# Minibinder design against a bacterial zeta toxin domain-containing protein

The target was a bacterial zeta toxin domain-containing protein.

Target sequence: MEKNIFIIAGANGSGKTTFINVFNKNKGLAFVNADEIAKALSPSDLNKKRIEAGKIFLKNIYDYLSKSISFIIETTLSGKYIKKIIKESKDRGYNVIIIYIFTDNPSINFRRIKGRVLKGGHDIPKSDVVRRFERSRNLFWKEYKDMANEWFLFYNGEDDFEEIAYFKENYLTVLNEFLYKQFGGSI

Starting minibinder sequence: MAGVDVSKLSPAGQAEYRRKRRAVRRAVAAYRDRHGLEDLEPYAERTVEKYGLPDPELRFLLFLYQ

Predicted complex (target, then binder):
Amino acid sequence: MEKNIFIIAGANGSGKTTFINVFNKNKGLAFVNADEIAKALSPSDLNKKRIEAGKIFLKNIYDYLSKSISFIIETTLSGKYIKKIIKESKDRGYNVIIIYIFTDNPSINFRRIKGRVLKGGHDIPKSDVVRRFERSRNLFWKEYKDMANEWFLFYNGEDDFEEIAYFKENYLTVLNEFLYKQFGGSI
Amino acid sequence: MAGVDVSKLSPAGQAEYRRKRRAVRRAVAAYRDRHGLEDLEPYAERTVEKYGLPDPELRFLLFLYQ
């Protein structure tokens, strides 16, 4: 039985949580999300809340790894910390799958984040949204995709999710050449 | 229908492809919600074929909903 770690990644506002809700509806996979952990914590200092949520996030991941169960993590991939998790997952025989979700416009991500705040979500400054969008995309494309066993690139526009390209069984398939090239790919 | 690159279709072709994709995804999701995973793959296969969508769409449906 194959052990899988599904890394659902993308900038904030890209549609990661929406994707996970559809993807995991009938799979019953354990799911780790730092934002959900932070919501369960005290509403005091936001910086201390983020640090504590990050520690619990990591603890839950390593607990799952030690139990050899398949699970989902949600992350922006805007930090280098996930590299260690990927390496340790592979050392434990996990198949590492990255599902990267993007939109072509940071302003779309910003509007989606503001909509969540109006519905009880956390507010994030516009400058941080733009910076994290560029960092997330660049880290995935330049570094993380080459660390995964499989990866899938999805576009989330105003319609449904569109699969742009995927890498599986050491083979690249491009389904939308225009968006693939815009993301940074070559044919 | 294998390996169709949506970006190489005409604007009208892209709109038609996306319309069909939405219809198929709604139908398959509704089937799964009503009947669970039993017989989902053959239902998805028939539905993709009915709408003339390419093989990657079936793979995506099973990847996403199974």
């Amino acid at each position: 039985m194959e052990k899988n770690i599904f890394i659902i990644a993308g900038a904030n506002g890209s549609g990661k949580t929406t994707f996970i809700n559809v993807f995991n509806k009938n799979k019953g996979l354990a799911f780790v999300n730092a934002d959900e952990i932070a919501k369960a914590l005290s509403p005091s200092d936001l910086n201390k809340k983020r640090i504590e949520a990050g520690k619990i996030f990591l603890k839950n991941i390593y607990d799952y790894l030690s139990k050899s169960i398949s699970f989902i993590i949600e992350t922006t991939l805007s930090g280098k910390y996930i590299k260690k998790i990927i390496k340790e997952s592979k050392d434990r025989g996990y198949n590492v799958i990255i599902i990267y979700i993007f939109t072509d416009n940071p302003s779309i991500n910003f509007r989606r984040i503001k909509g969540r705040v109006l519905k009880g979500g956390h507010d994030i400054p516009k400058s941080d949204v733009v910076r994290r969008f560029e960092r997330s995309r660049n880290l995935f494309w330049k570094e993380y995709k080459d660390m995964a066993n499989e990866w899938f690139l999805f576009y989330n526009g105003e319609d449904d999710f569109e699969e742009i390209a995927y890498f599986k069984e050491n083979y690249l398939t491009v389904l939308n050449e225009f968006l693939y090239k815009q993301f940074g790919g070559s044919i | 229908m294998a390996g169709v690159d949506v970006s190489k279709l005409s604007p009208a072709g892209q709109a038609e492809y996306r319309r069909k994709r939405r219809a198929v995804r709604r139908a398959v999701a509704a089937y799964r919600d009503r009947h669970g995973l039993e017989d989902l793959e053959p239902y998805a296969e028939r539905t993709v074929e009915k709408y003339g969508l390419p093989d990657p769409e079936l793979r995506f449906l099973l990847f996403l909903y199974q």

Every structure and every effect on binding described here was computed, and none was measured in an experiment.

## Around target E162, E163 and L175

After the replacement R21F in helix 1, the binder showed a predicted loss in affinity relative to the current lead, which was the starting design. R21 had rested against target E162 and formed a salt bridge with it. The mutant could not be placed reliably on the target, so its contacts were unknown, but phenylalanine has no charge to offer a carboxylate.

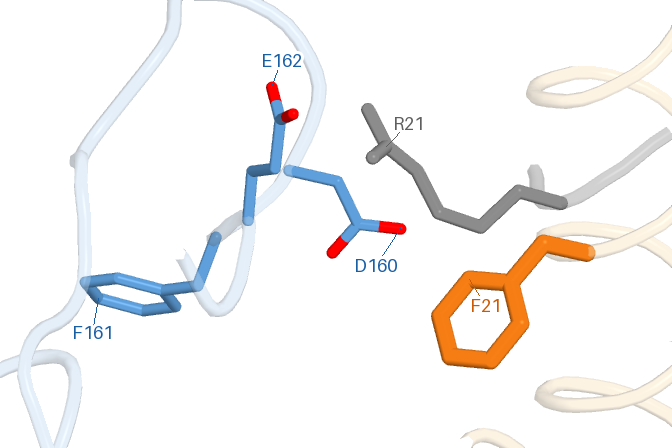
R21F beside target D160, F161 and E162, with the old side chain in gray, the new one in orange and target residues in blue. Here and below, any dashes link polar atoms that lie close in one sampled model; some don't hold up in repeat predictions, and the text doesn't count them.

The next mutant combined D5E and R59V, which tended to worsen predicted binding. In the binder's N-terminal loop, D5 had touched target N176 and E177 and hydrogen-bonded to the E177 backbone. In helix 3, R59 had paired with target E163 and leaned on Y166. The mutant's position was uncertain. Valine cannot form the salt bridge, but the longer acid at position 5 may also have contributed.

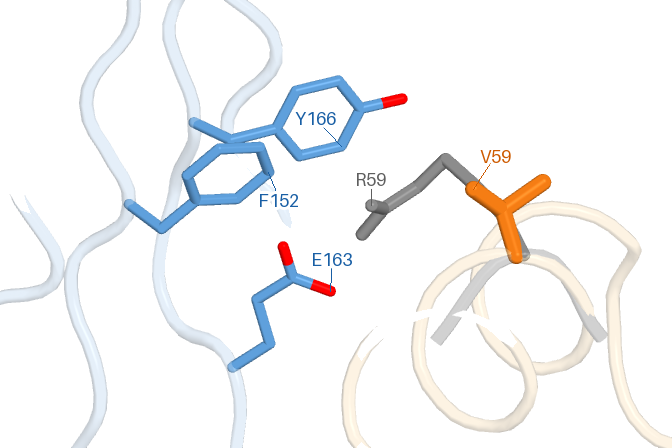
R59V near target F152, E163 and Y166, with the mutant laid onto the earlier design's pose.

For P56N in helix 3, the computed verdict was stabilizing for binding. Both proline and asparagine lay against target L175, so the contacts did not explain the gain. This mutant became the current lead.

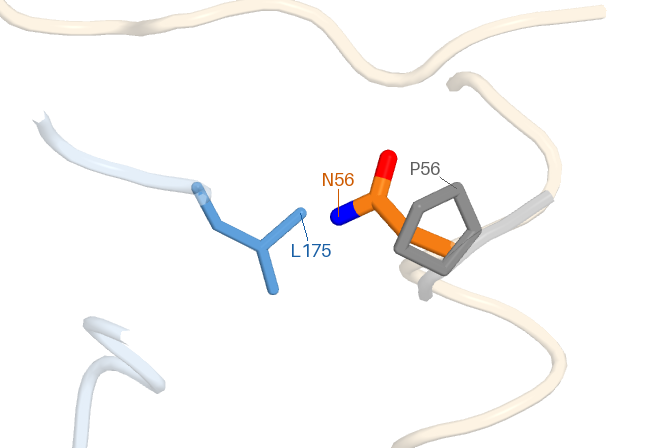
P56N next to target L175.

R21Q in the binder was expected to lower affinity for the target. Glutamine held no lasting contact where arginine had bridged to target E162, and binder F60 also lost its contact with target E163. Since both an aromatic and a neutral polar residue had fared poorly, this position probably needed arginine's charge, its reach or both.

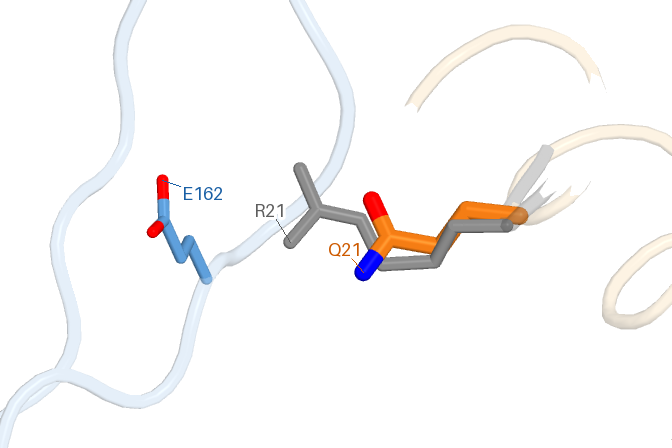
R21Q facing target E162.

With D5L, the binder's modelled affinity fell below that of the current lead. Leucine touched target L175 and E177 but gave up aspartate's contact with N176 and its hydrogen bond to the E177 backbone. Binder S7 also lost a hydrogen bond to the backbone of target F178, and binder R21 no longer rested on target E162. Removing the negative charge beside E177 apparently did not make up for the lost polar anchoring.

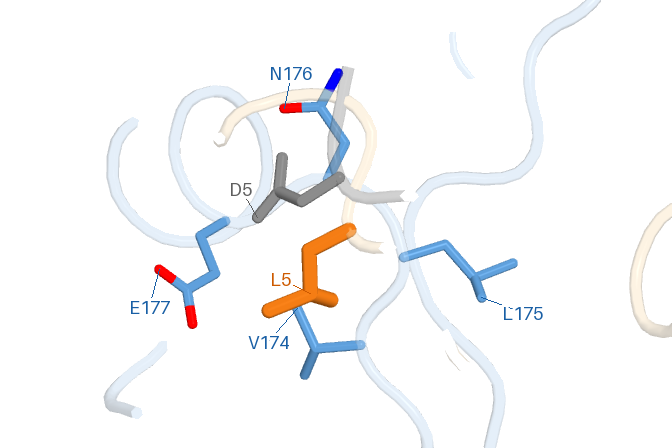
D5L alongside target V174, L175, N176 and E177.

V6I, one step along the same loop, tended to leave predicted binding alone. Valine had only grazed target E162 and L175, and isoleucine did likewise while also brushing N176. The extra carbon seemed to find little to hold, and the replacement was not kept.

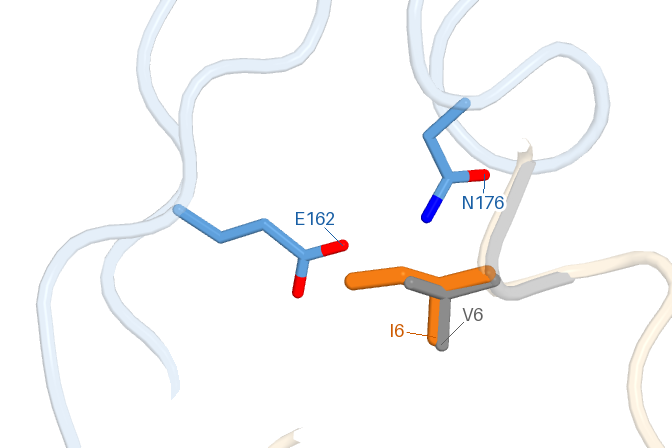
V6I near target E162 and N176.

## Helix 3 and the charged contacts around it

The pair R59Y and Q66E was judged destabilizing for binding in the model. Tyrosine settled against target F152 in place of arginine's salt bridge with E163 and contact with Y166. At the binder's C-terminus, either residue only skimmed target K27.

The neighbours shifted too. Binder R25 took up a salt bridge with target E163, but binder E57 came close to that same negative charge. Binder F60 reached target F152, while binder L64 left target V22 and F23. The new contacts probably did not repay those lost, although the effects of the two replacements could not be separated.

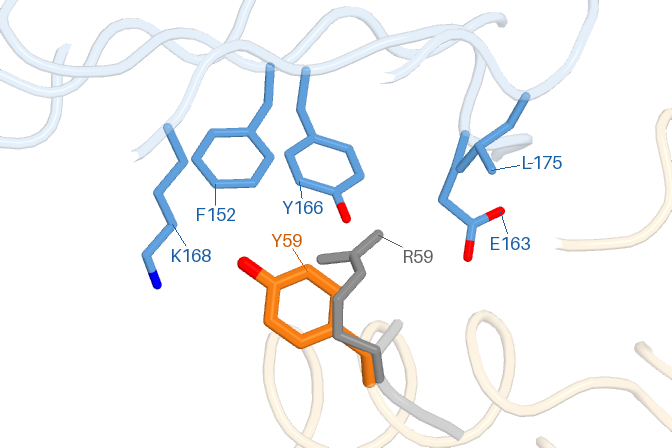
R59Y among target F152, E163, Y166, K168 and L175.

R21K together with F63M was expected to reduce affinity. Lysine kept the positive charge, yet hydrogen-bonded to the backbone of target F161 instead of pairing with E162. In helix 3, methionine retained target F152 and F154 and made a backbone hydrogen bond to K27, but lost phenylalanine's contacts with F23 and I99. Binder F60 also left target E163. Either the missed salt bridge or the thinner hydrophobic packing could have been responsible.

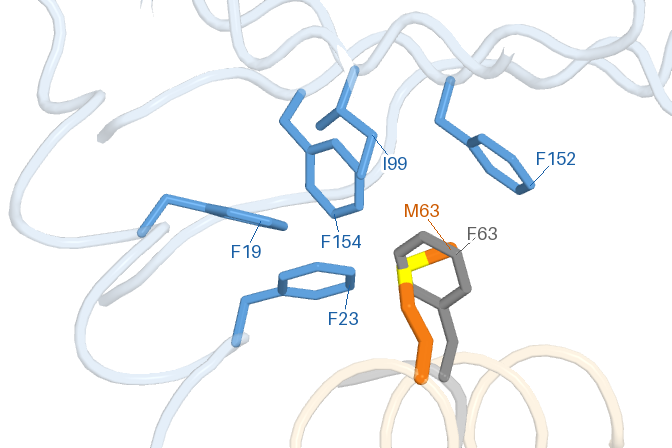
F63M among target F19, F23, I99, F152 and F154.

After R59L and F63L, the binder showed a large predicted loss in affinity relative to the current lead. The model gave no dependable placement for this mutant. It lacked both the arginine that had paired with target E163 and the ring that had spanned target F23, I99, F152 and F154, so helix 3 plausibly lost polar and hydrophobic support at once.

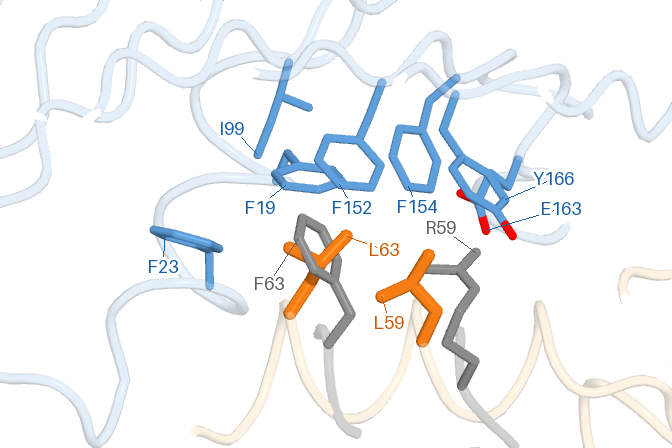
R59L and F63L with target F19, F23, I99, F152, F154, E163 and Y166.

Back in the N-terminal loop, V6D with K8S tended to weaken computed binding, and again the binding geometry was unresolved. Binder V6 had sat at the fringe of target E162 and L175, while K8 had formed a salt bridge with target E177. Adding an acid and removing a base probably suited this acidic surface poorly, though neither change was tried alone.

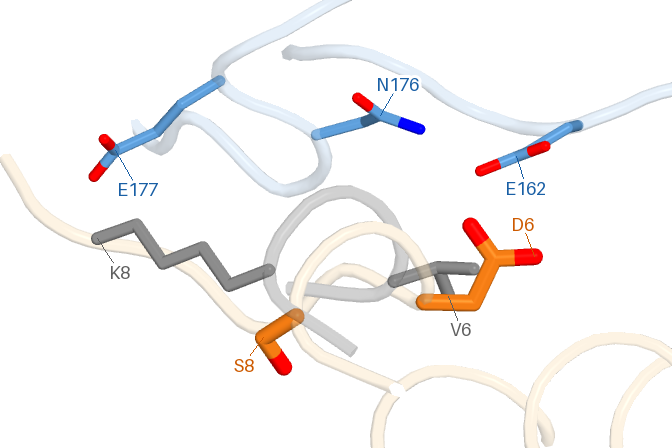
V6D and K8S near target E162, N176 and E177.

## The target's aromatic surfaces

The computed verdict on L64M in helix 3 was strongly stabilizing for binding. Methionine lay against the same target helix residues as leucine: F19, V22 and F23. Elsewhere, binder R21 gained a salt bridge with target D159 and stopped resting against E162, binder R18 lost its bridge to E162, and binder F60 moved from target E163 to F161.

The flexible, unbranched methionine may have fitted the hydrophobic surface better and let the binder settle differently, although the contacts alone did not account for so large a gain. This mutant, carrying P56N and L64M, became the current lead.

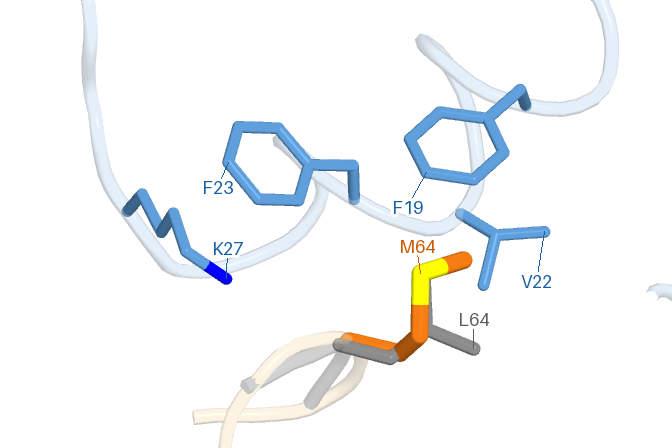
L64M beside target F19, V22, F23 and K27.

F60P in the binder was expected to lower affinity. Phenylalanine had nestled against target F154 and F161, whereas proline touched only E163. Binder M64 lost target F23, binder F63 lost its backbone hydrogen bond to target K27, and binder R21 lost its bridge to target D159. Binder R18 and R21 regained contacts with target E162, and binder R22 met target D160. Proline removed an aromatic ring and, lacking a backbone NH, may also have distorted helix 3.

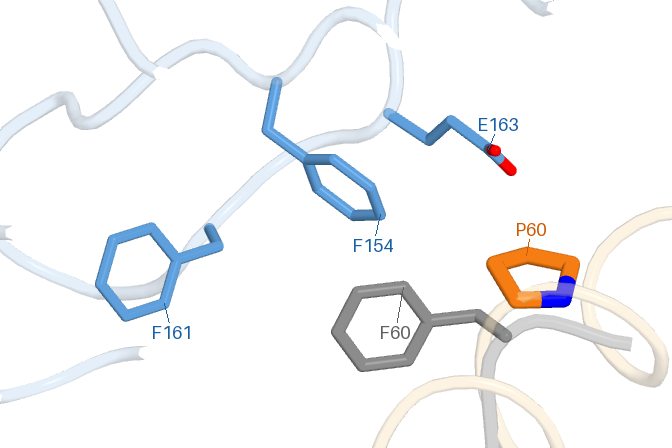
F60P near target F154, F161 and E163.

With S7I in the N-terminal loop, predicted affinity dropped far below that of the current lead. Both side chains touched target F178, but binder D5 lost its contact with target N176 and its hydrogen bond to the E177 backbone. Binder M64 gained a backbone hydrogen bond to target K27. The bulky, branched isoleucine may have pushed the loop out of position, despite having a hydrophobic neighbour in F178.

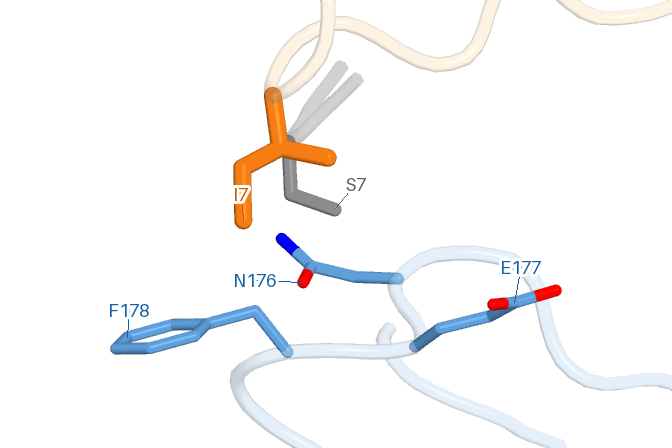
S7I beside target N176, E177 and F178.

## Target K25, helix 3 and the N-terminal loop

D33V in helix 1 tended to worsen predicted binding. Aspartate had formed a salt bridge with target K25, which valine scarcely reached. Losing that charge pairing was the likely cost.

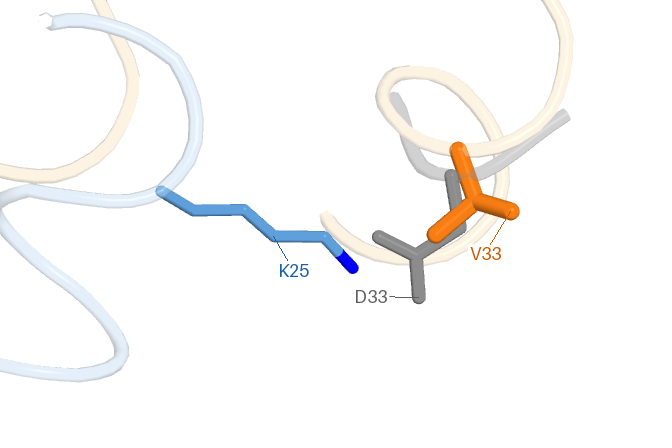
D33V facing target K25.

The combination of V6L and F63L was destabilizing for binding in the model. Like isoleucine before it, leucine at position 6 only brushed target E162, L175 and N176. At position 63, leucine kept target F23, F154 and the backbone hydrogen bond to K27, but lost I99 and F152. Binder F60 also left target F161, while binder R18 regained its bridge to target E162. Poorer filling of the hydrophobic pocket seemed the likelier cause, though F63L was not isolated.

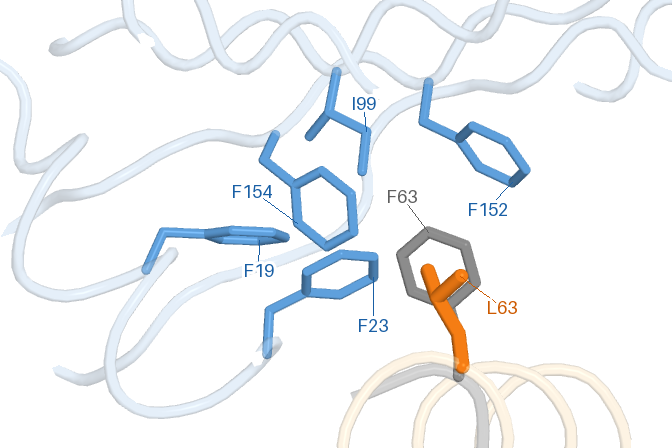
F63L among target F19, F23, I99, F152 and F154.

R59L on its own was expected to lower affinity sharply. Leucine made no persistent contact, abandoning both the salt bridge with target E163 and the contact with Y166. Binder F60 lost target F161. Binder R21 traded its bridge with target D159 for one with D160, and it and R18 regained contacts with target E162. Together with the earlier valine, tyrosine and leucine mutants, this suggested that the site needed a long, positively charged side chain.

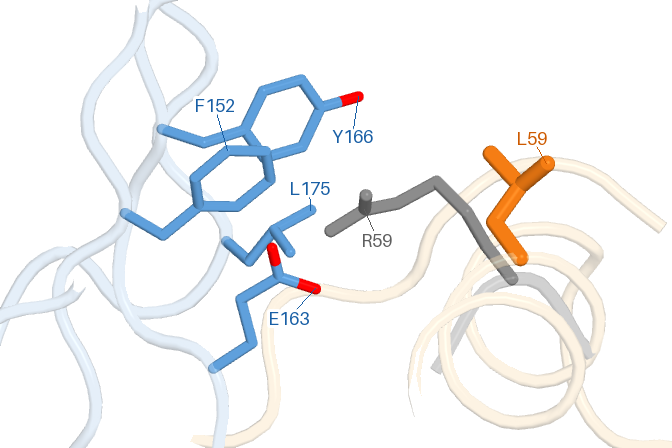
R59L near target F152, E163, Y166 and L175.

After G3L and R32D, the binder showed a large predicted gain in affinity over the current lead. In the N-terminal loop, leucine reached target L175, where glycine had made no stable contact. In helix 1, R32 had placed a positive charge near target K25. Aspartate instead lay against that lysine and formed a salt bridge with it, while preserving a hydrogen bond to target N26.

Binder V6 also gained a hydrogen bond between its backbone and that of target L175, and binder S7 gained one to the backbone of target E177. Binder R59 drew against target E163, while binder R22 eased away from target D159. Both a better-seated loop and the switch from repulsion to attraction were plausible causes, and neither could take sole credit. Both replacements were carried into the current lead.

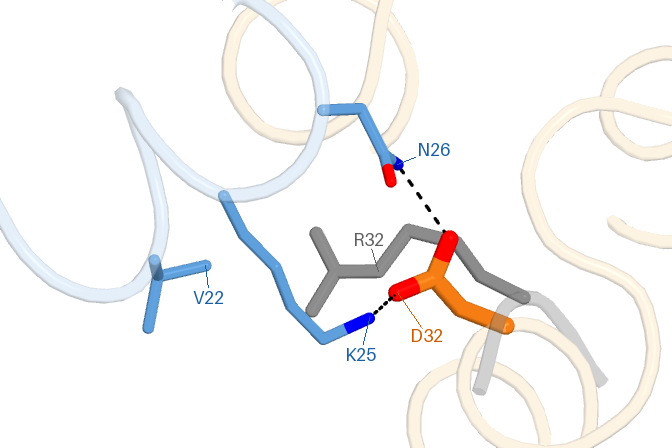
R32D beside target V22, K25 and N26.

D5N tended to leave predicted binding unchanged and was not kept. Asparagine preserved the hydrogen bond to the backbone of target E177, added another to that residue and removed the like-charge pairing, but lost aspartate's close packing with N176 and E177. Set beside D5L, this suggested that hydrogen bonding from a short side chain mattered more here than charge.

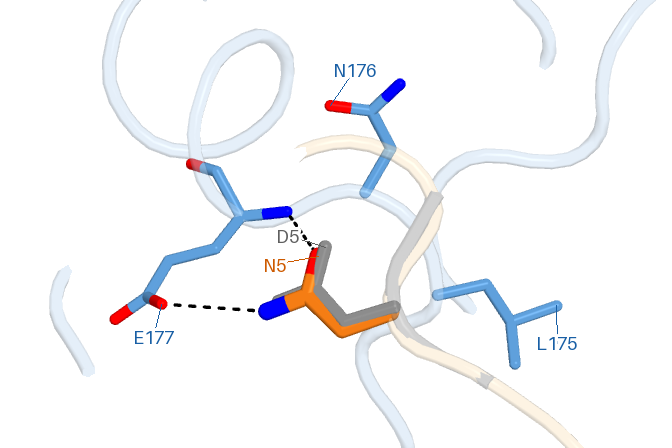
D5N alongside target L175, N176 and E177.

## What the predictions favor on this target

The best design overall carried G3L, R32D, P56N and L64M. It was predicted to bind far better than the starting design, and its interface was modelled with confidence.

Final sequence: MALVDVSKLSPAGQAEYRRKRRAVRRAVAAYDDRHGLEDLEPYAERTVEKYGLPDNELRFLLFMYQ

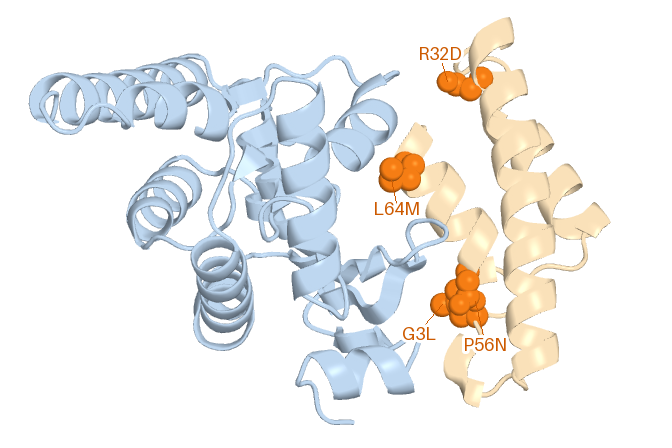
The whole final complex, with the target in pale blue, the binder in pale orange and the side chains that differ from the start as orange spheres.

The predictions favored a hydrophobic face on binder helix 3: F60 against target F154 and F161, F63 across target F19, F23, I99, F152 and F154, and a flexible methionine at position 64 against target F19, V22 and F23. Mutants lacking either ring fared worse, although F63 was only ever changed alongside another residue. Asparagine was preferred to proline at position 56, for reasons that remained unclear.

Around that face, the predictions favored complementary charges. Binder R59 paired with target E163, and binder R21 with target D159 and E162, supported by the untested R22 and R25 at the same acidic loop. Target K25 called for acids, with D33 tested alone and D32 introduced together with L3.

Along target L175 to F178, the favored binder loop had leucine at position 3, a short hydrogen-bonding residue at 5, a small serine at 7 and, on weaker evidence, lysine at 8. Position 6 accepted valine or isoleucine. The changes to avoid, by these predictions, were neutral residues at 21 or 59, proline at 60, aliphatic side chains at 5, 7 or 33, and probably a positive charge facing target K25.